# A nanobody interface on an acyltransferase from Bacillota

A loop lysine is the most distinctive residue of this site: it stands out from the surface with its positive charge, and three binder residues meet it at once. The target is an acyltransferase from Bacillota, and the chain shown may be one domain of it. The binder is a nanobody of 114 residues. Both chains are numbered sequentially, so the binder's numbers do not follow an antibody numbering scheme.

Target sequence: EPYLISFGNNVHIASGVTFVNHDVTAYMFQNMDNKKYKMRYGEIKIGDNVFVGTNSTILYDVKIGNNVIIGAGSLVNKSIPDGVIVGGVPCKIIGKFDDYKKRIEFIDNM

Starting nanobody sequence: QVQLVESGGGLVQVGGSLRLSCVVSGSDFSDGLVGWYRQAPGKRREMVADIISNGTANYAGSVKGRFTISRDNAKKTSYLQMNNVKPEDTGVYYCRLLYSGDYWGQGTQVTVSS

Predicted complex (target, then binder):
Amino acid sequence: EPYLISFGNNVHIASGVTFVNHDVTAYMFQNMDNKKYKMRYGEIKIGDNVFVGTNSTILYDVKIGNNVIIGAGSLVNKSIPDGVIVGGVPCKIIGKFDDYKKRIEFIDNM
Amino acid sequence: QVQLVESGGGLVQVGGSLRLSCVVSGSDFSDGLVGWYRQAPGKRREMVADIISNGTANYAGSVKGRFTISRDNAKKTSYLQMNNVKPEDTGVYYCRLLYSGDYWGQGTQVTVSS
Repeated sequence: EPYLISFGNNVHIASGVTFVNHDVTAYMFQNMDNKKYKMRYGEIKIGDNVFVGTNSTILYDVKIGNNVIIGAGSLVNKSIPDGVIVGGVPCKIIGKFDDYKKRIEFIDNM
Repeated sequence: QVQLVESGGGLVQVGGSLRLSCVVSGSDFSDGLVGWYRQAPGKRREMVADIISNGTANYAGSVKGRFTISRDNAKKTSYLQMNNVKPEDTGVYYCRLLYSGDYWGQGTQVTVSS
């Protein structure tokens, strides 16, 4: 089946990241009910300046905005707005992108 | 479907207190970042305070020590307690939710009179 993932500019995907672009539970239900169910596929869209941490999973029908950091081991089960840091299973917003960037800039200038 | 409704604004005397509320419907509030922003006439909208799911809060320098943001995840509500208000606190206060999207309320007017 077609698999649609699109990336903006400056996107970095660490090792072990899984993109889940389909849901095949319809097949299981077809076997149970002996009737047709539609399989679901969905796009994953990723914007500009995005880092996806090691061993994270991104589910289908997710739009990840611009200036986003996804912490290692995260389950992204919903769209992510611009300018945030998310983490956890399922992911939660744990901070702001610009705050983190400022902290890194401070450390580098020491 | 996501709606943010602010309340609690009004007229308050310099040095007084006011509590703003923001009720969120149509989303799972608990995983998001809730913020309060304000806009004075002729000025850009500015961050006042925000708070993430675990209760960690951040404040603009101009309100630190005077304002307190809190959240009640069970009620899907955020509060901004404004103490020792100053004339420069006058403006329209907006609730913002960053969750699966970026959502704003309609705003509530706060006017600080001397």

The effect of each mutation on binding is predicted by scoring modelled interfaces, so structures and outcomes alike are computed, not measured. Whether any of these designs really binds is unknown.

## The starting interface

The lysine described above is the target's Lys78. Two more, Lys92 and Lys96, lie on nearby strands, and between them runs a less polar stretch, Ile93, Ile94 and Gly95. Pro81 and Val84 add further nonpolar surface.

In the starting model, the binder's Asp31 (CDR1) forms salt bridges with Lys78 and Lys92, and its backbone hydrogen-bonds to the backbone of Ile93. Leu33 (CDR1) rests against Ile93 and Lys96. In CDR2, Asp50 pairs with Lys96 and Ile52 covers Ile94. In CDR3, Leu98 sits against Pro81, while Tyr99 and Ser100 lie along Lys78.

Each candidate below carries one mutation and is compared with the parent sequence, the best design at that point.

## Leu98 to Phe

This CDR3 mutation is predicted to impair binding. In the parent sequence, Leu98 makes a nonpolar contact with the target's Pro81. With Phe98, the model gives no dependable placement for the side chain. The larger, flat aromatic ring may not fit where leucine does. The parent sequence stays unchanged.

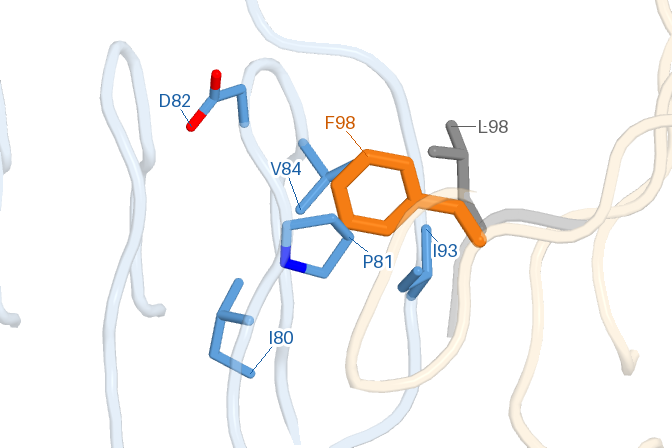
Close-up of Leu98 to Phe, laid onto the earlier design's pose, with the old side chain in gray, the new one in orange and target residues including Pro81, Val84 and Ile93 in blue. Dashes in these pictures mark polar contacts in a single prediction; a bond that most other predictions lack is treated as absent in the text.

## Leu98 to Gly

Glycine at the same CDR3 position is also predicted to be harmful. The contact between Leu98 and Pro81 depends on a nonpolar side chain, and Gly98 has none to offer. The modelled interface around it is too uncertain to read in detail, but the loss of nonpolar surface is a likely reason. Leu98 is kept.

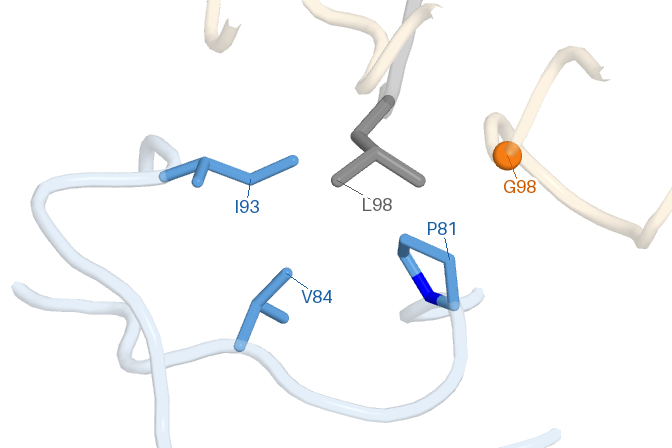
Close-up of Leu98 to Gly, with the target's Pro81, Val84 and Ile93.

## Ser100 to Asn

The mutation is predicted to improve binding, and Asn100 is carried forward into the parent sequence. This CDR3 residue lies against the target's Lys78 both before and after the change. Asparagine is larger than serine and still polar, which may suit the neighborhood of a lysine, but the contacts themselves look the same and do not explain the gain.

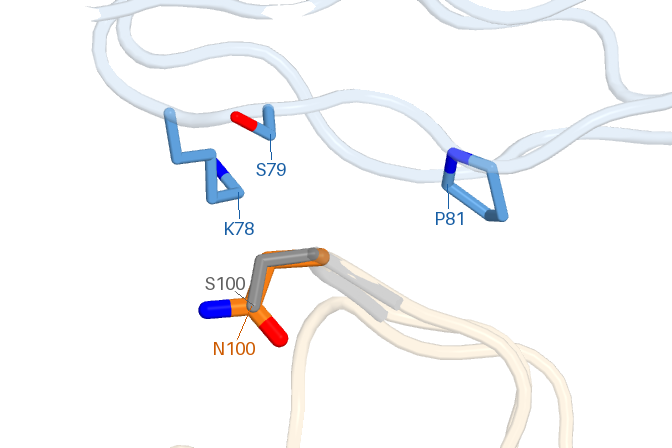
Close-up of Ser100 to Asn, with the target's Lys78, Ser79 and Pro81.

## Asp31 to Trp

Tryptophan in CDR1 is expected to hurt, even though it touches more of the target. Asp31 lies against Lys92, and its backbone hydrogen-bonds to that of Ile93. Trp31 spreads over Lys78, Cys91, Lys92 and Ile93, and its side chain hydrogen-bonds to the backbone of Cys91. Elsewhere, Asp50 gains contact with Lys96, while Leu98 loses Val84. The backbone bond to Ile93 is gone, and so is a negative charge among lysines, which probably costs more than the added area returns. Asp31 remains.

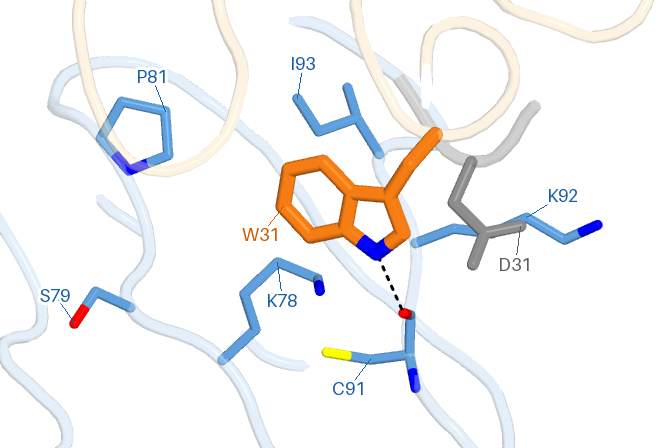
Close-up of Asp31 to Trp, with target residues including Lys78, Cys91, Lys92 and Ile93.

## Gly32 to Gln

This candidate is predicted to diminish binding. Gly32, in CDR1, only grazes the target's Ile93, and Gln32 finds no lasting contact at all. The whole pose shifts: Asp31 loses both Lys92 and its backbone bond to Ile93, and Leu33 moves from Ile93 to Pro81. Ile52 picks up Ile93 and Gly95, without making up the difference. A side chain may simply be too large for this spot. The parent sequence keeps its glycine.

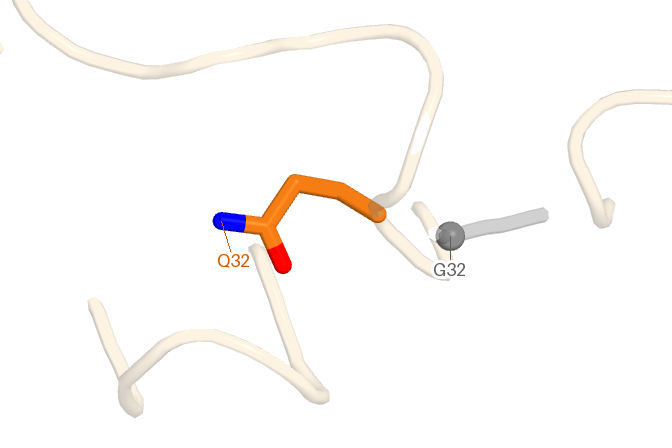
Close-up of Gly32 to Gln, where no target residue is close enough to be drawn.

## Asp31 to Val

Valine at this CDR1 position is predicted to be strongly harmful. Asp31 brings a negative charge to the lysines and a backbone hydrogen bond to Ile93. Val31 is nonpolar, and its model is too unsettled to assign contacts. As with tryptophan, the missing charge is a plausible cause, since nothing else at this position answers Lys92. Asp31 stays.

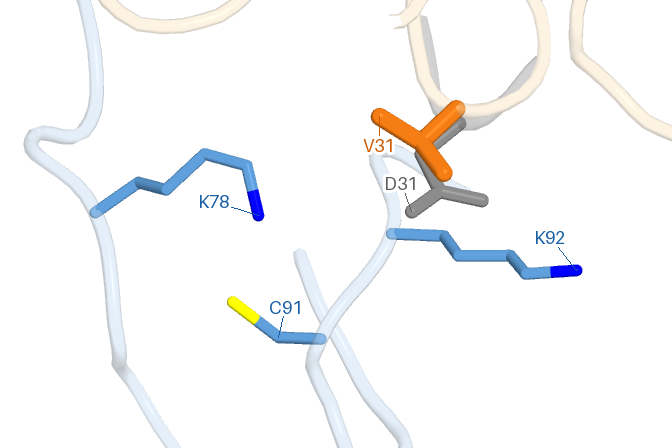
Close-up of Asp31 to Val, with the target's Lys78, Cys91 and Lys92.

## Asp50 to Trp

The mutation is predicted to impair binding severely. Asp50, in CDR2, forms a salt bridge with the target's Lys96. Trp50 is bulky and uncharged, so it cannot replace that pairing, and no reliable arrangement emerges for it. Loss of the opposite charge likely contributes, perhaps along with the added bulk. The parent sequence retains Asp50.

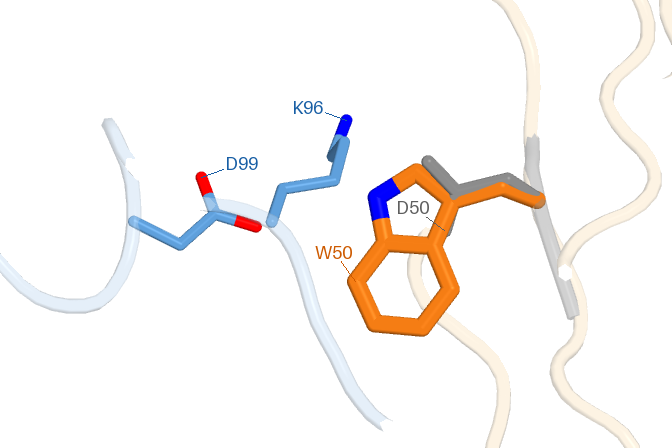
Close-up of Asp50 to Trp, laid onto the earlier design's pose, with the target's Lys96 and Asp99.

## Ile52 to Glu

Glutamate in CDR2 is expected to hurt. Ile52 covers the target's Ile94, one nonpolar side chain against another. Glu52 keeps only a loose touch on Ile94 and Gly95. A charged group gains little beside isoleucine, which probably explains the weaker contact. The mutation is not carried forward.

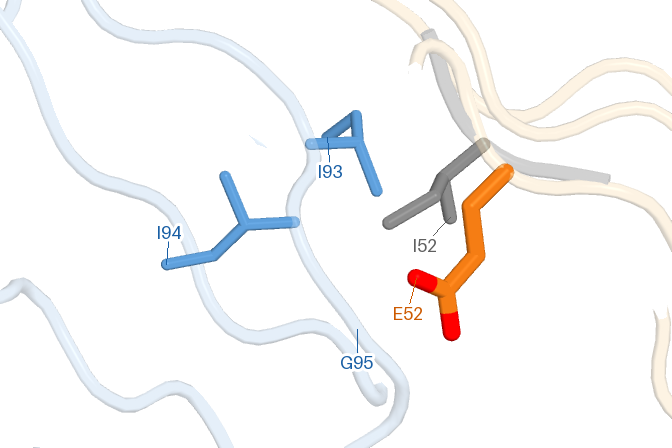
Close-up of Ile52 to Glu, with the target's Ile93, Ile94 and Gly95.

## Tyr99 to Asp

This CDR3 mutation is predicted to boost binding, and it joins Asn100 in the parent sequence. Tyr99 lies along the target's Lys78 without using its charge. Asp99 is smaller but negatively charged, and it forms a salt bridge with the same lysine. Swapping a surface contact for a pairing of opposite charges is the likely source of the gain.

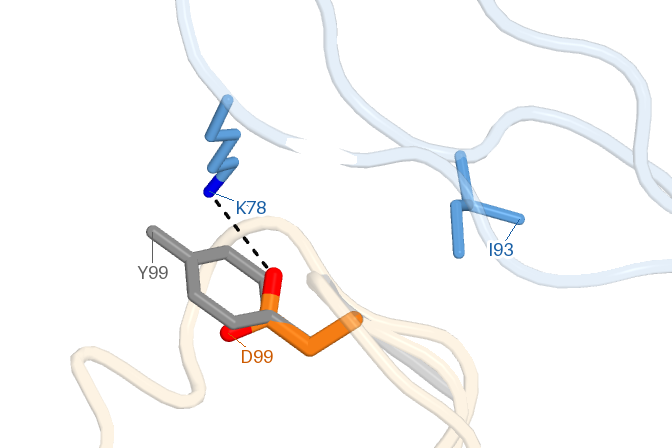
Close-up of Tyr99 to Asp, with the target's Lys78 and Ile93.

## Gly101 to Val

Valine here is predicted to be very harmful. Gly101, in CDR3, comes only lightly near the target's Pro81, and Val101 makes no stable contact. The change also reaches CDR1, where Leu33 loses its contact with Lys96. The extra bulk may disturb the loop, though the contacts alone hardly account for so large a drop. Gly101 is kept.

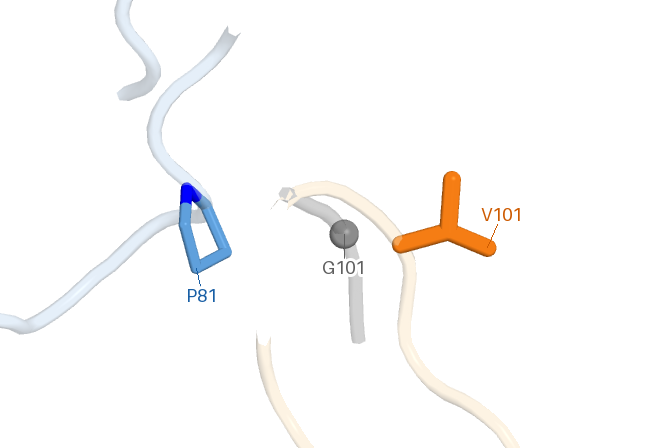
Close-up of Gly101 to Val, with the target's Pro81.

## Asp99 to Leu

Replacing the newly adopted aspartate is predicted to diminish binding. Asp99 holds the target's Lys78 through a salt bridge. Leu99 has only faint contact with Lys78, Ser79, Pro81 and Ile93. Leucine carries no charge to pair with the lysine, so several weak touches seem a poor exchange for one strong partner. Asp99 stays in the parent sequence.

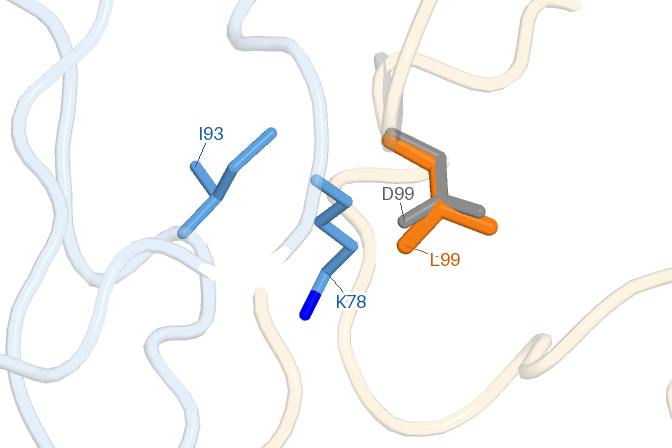
Close-up of Asp99 to Leu, with the target's Lys78 and Ile93.

## Ile52 to Ala

Alanine in CDR2 is predicted to be helpful, and the parent sequence now carries Ala52, Asp99 and Asn100. Ala52 still rests on the target's Ile94, as Ile52 does. The new contacts appear next door: Ser53 hydrogen-bonds to the backbone of Ile93 through both its own backbone and its side chain, and Leu33 reaches Gly95. A smaller nonpolar residue may let the loop sit closer to the strand.

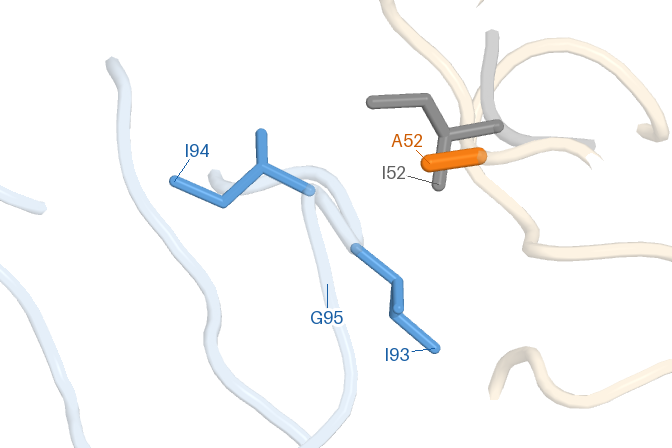
Close-up of Ile52 to Ala, with the target's Ile93, Ile94 and Gly95.

## Leu33 to Phe

This CDR1 mutation is predicted to impair binding severely, although its contacts look richer. Leu33 sits against the target's Ile93 and Gly95. Phe33 keeps both and adds Lys96, while Asp31 gains a salt bridge with Lys92. Nothing in these contacts explains the loss. Strain from the larger ring is possible, but the model does not show it. Leu33 remains.

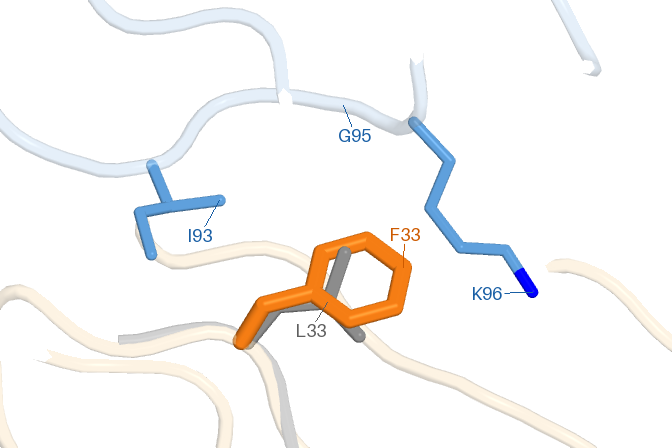
Close-up of Leu33 to Phe, with the target's Ile93, Gly95 and Lys96.

## Leu33 to Ile

Even this conservative swap is expected to hurt badly. Isoleucine has the same size and nonpolar character as leucine but branches closer to the backbone. Where Leu33 meets Ile93 and Gly95, Ile33 has no trustworthy position in the model. Shape, not polarity, is the likely difference. The parent sequence is unchanged.

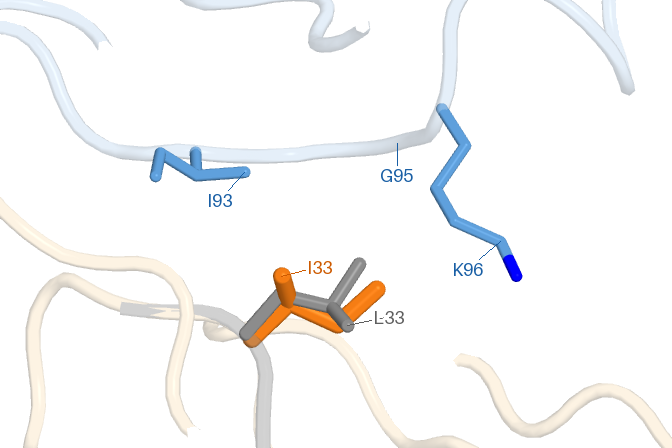
Close-up of Leu33 to Ile, with the target's Ile93, Gly95 and Lys96.

## Asp50 to Gly

Glycine in CDR2 is predicted to be strongly harmful. It removes the side chain that forms the salt bridge with the target's Lys96, and the resulting interface cannot be modelled with assurance. Tryptophan at this position fails in the same way, and both lack the negative charge, so that charge appears to matter. Asp50 is retained.

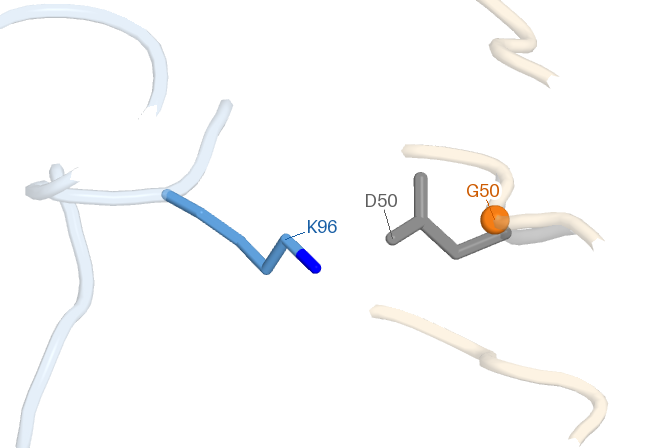
Close-up of Asp50 to Gly, laid onto the earlier design's pose, with the target's Lys96.

## Gly32 to Tyr

Tyrosine in CDR1 is predicted to diminish binding greatly. Gly32 makes only marginal contact with the target's Ile93, so little is lost directly. Tyr32 introduces a large aromatic side chain, and the model does not settle on a pose. Its bulk is a reasonable suspect, given the similar trouble with glutamine. Gly32 is kept.

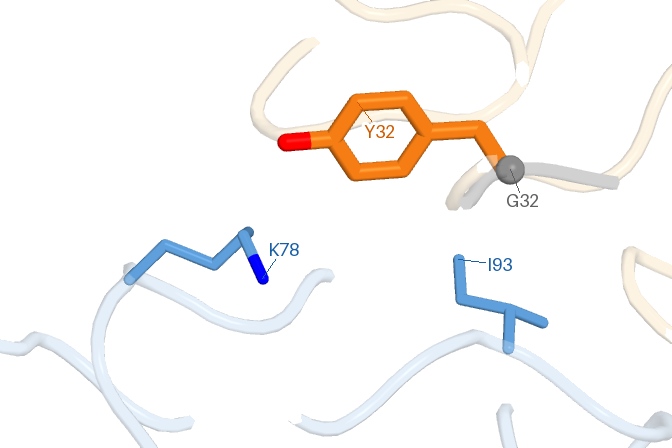
Close-up of Gly32 to Tyr, with the target's Lys78 and Ile93.

## Gly32 to Ile

Isoleucine at the same position is also predicted to be very harmful. It could in principle offer the target's Ile93 a nonpolar partner, yet no firm contact can be assigned. Polar, aromatic and aliphatic side chains have now all done worse than glycine here, which points to size more than chemistry. The mutation is set aside.

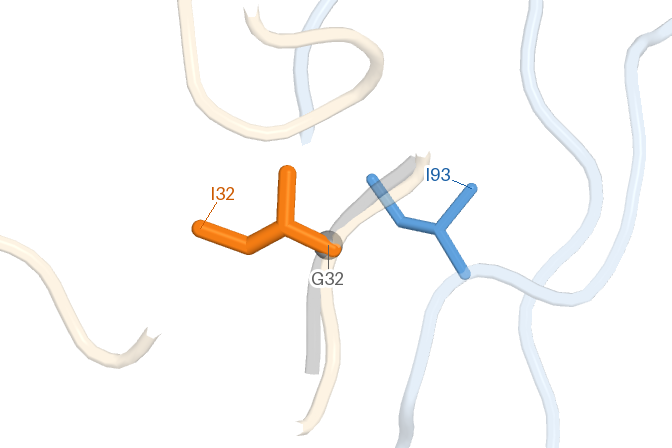
Close-up of Gly32 to Ile, laid onto the earlier design's pose, with the target's Ile93.

## Asp102 to Thr

The mutation is predicted to be harmless, with binding about the same. Asp102, in CDR3, lies at the margin near the target's Pro81, and so does Thr102. Elsewhere, Asp31 gains a salt bridge with Lys92 and Asp50 adds contact with Lys96, but the binder's Arg96 comes near the target's Lys96, a pair of like charges. These changes may offset one another. With no clear gain, the parent sequence keeps Asp102.

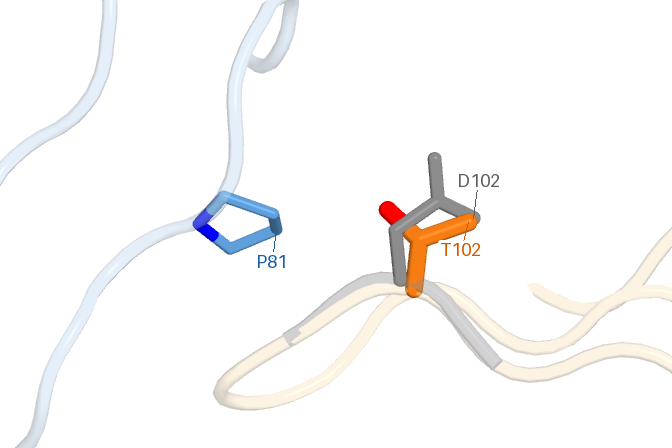
Close-up of Asp102 to Thr, with the target's Pro81.

## Ser53 to Asp

Aspartate in CDR2 is predicted to be severely harmful. Ser53 lies against the target's Lys92 and hydrogen-bonds to the backbone of Ile93 through both backbone and side chain. An acid beside Lys92 might seem attractive, but Asp53 yields no convincing pose. The added charge evidently does not make up for disturbing a well-matched serine. Ser53 stays.

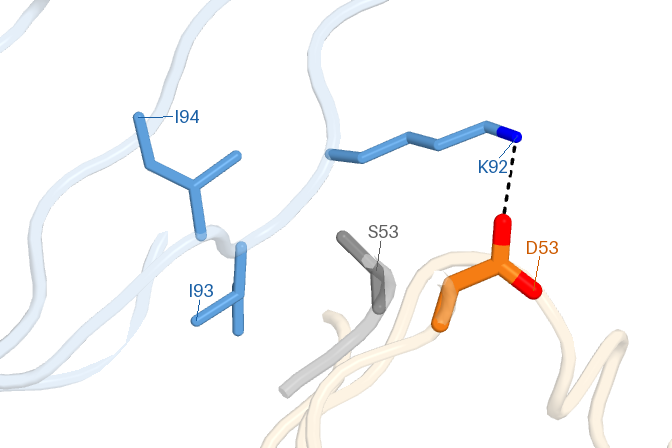
Close-up of Ser53 to Asp, with the target's Lys92, Ile93 and Ile94.

## The final design

The best design overall carries three mutations, Ile52 to Ala, Tyr99 to Asp and Ser100 to Asn, and is predicted to bind far better than the starting design. Its modelled interface deserves moderate confidence.

Final nanobody sequence: QVQLVESGGGLVQVGGSLRLSCVVSGSDFSDGLVGWYRQAPGKRREMVADIASNGTANYAGSVKGRFTISRDNAKKTSYLQMNNVKPEDTGVYYCRLLDNGDYWGQGTQVTVSS

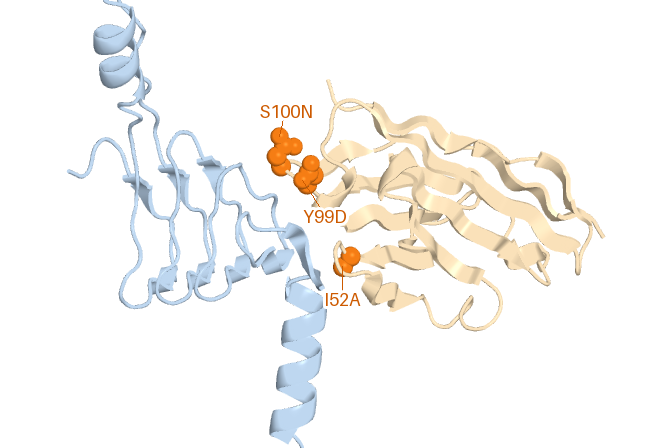
The whole final complex, with the target in pale blue, the binder in pale orange and the side chains that differ from the start as orange spheres.

## What this target wants from a binder

The predictions favor negative charge placed opposite the target's lysines. Asp31 serves Lys78 and Lys92, Asp50 serves Lys96, and Asp99 serves Lys78. Uncharged replacements do worse at all three positions, including large ones that gain contact area. Charge is not welcome everywhere, however: glutamate at position 52 and aspartate at position 53 are both predicted to be harmful.

Between the lysines, the nonpolar surface favors modest, well-shaped side chains. Leucine is preferred at position 33 over both phenylalanine and isoleucine, and at position 98 over phenylalanine and glycine. At position 52, a small nonpolar alanine against Ile94 does better than isoleucine, and it accompanies the hydrogen bonds from Ser53 to Ile93. Serine is the better choice at position 53, though only aspartate has been tried against it.

Glycine is favored at position 32, where three different side chains do worse, and at position 101, where only valine has been tried. Asparagine at position 100 is predicted to help beside Lys78, for reasons the contacts leave open. Position 102 seems tolerant, on the evidence of a single mutation.

What to avoid, then, is bulk in the tight CDR1 and CDR3 positions, loss of the acids that face lysines, and the assumption that more contacts mean better binding: Trp31 and Phe33 both touch more of the target and are still predicted to bind less well.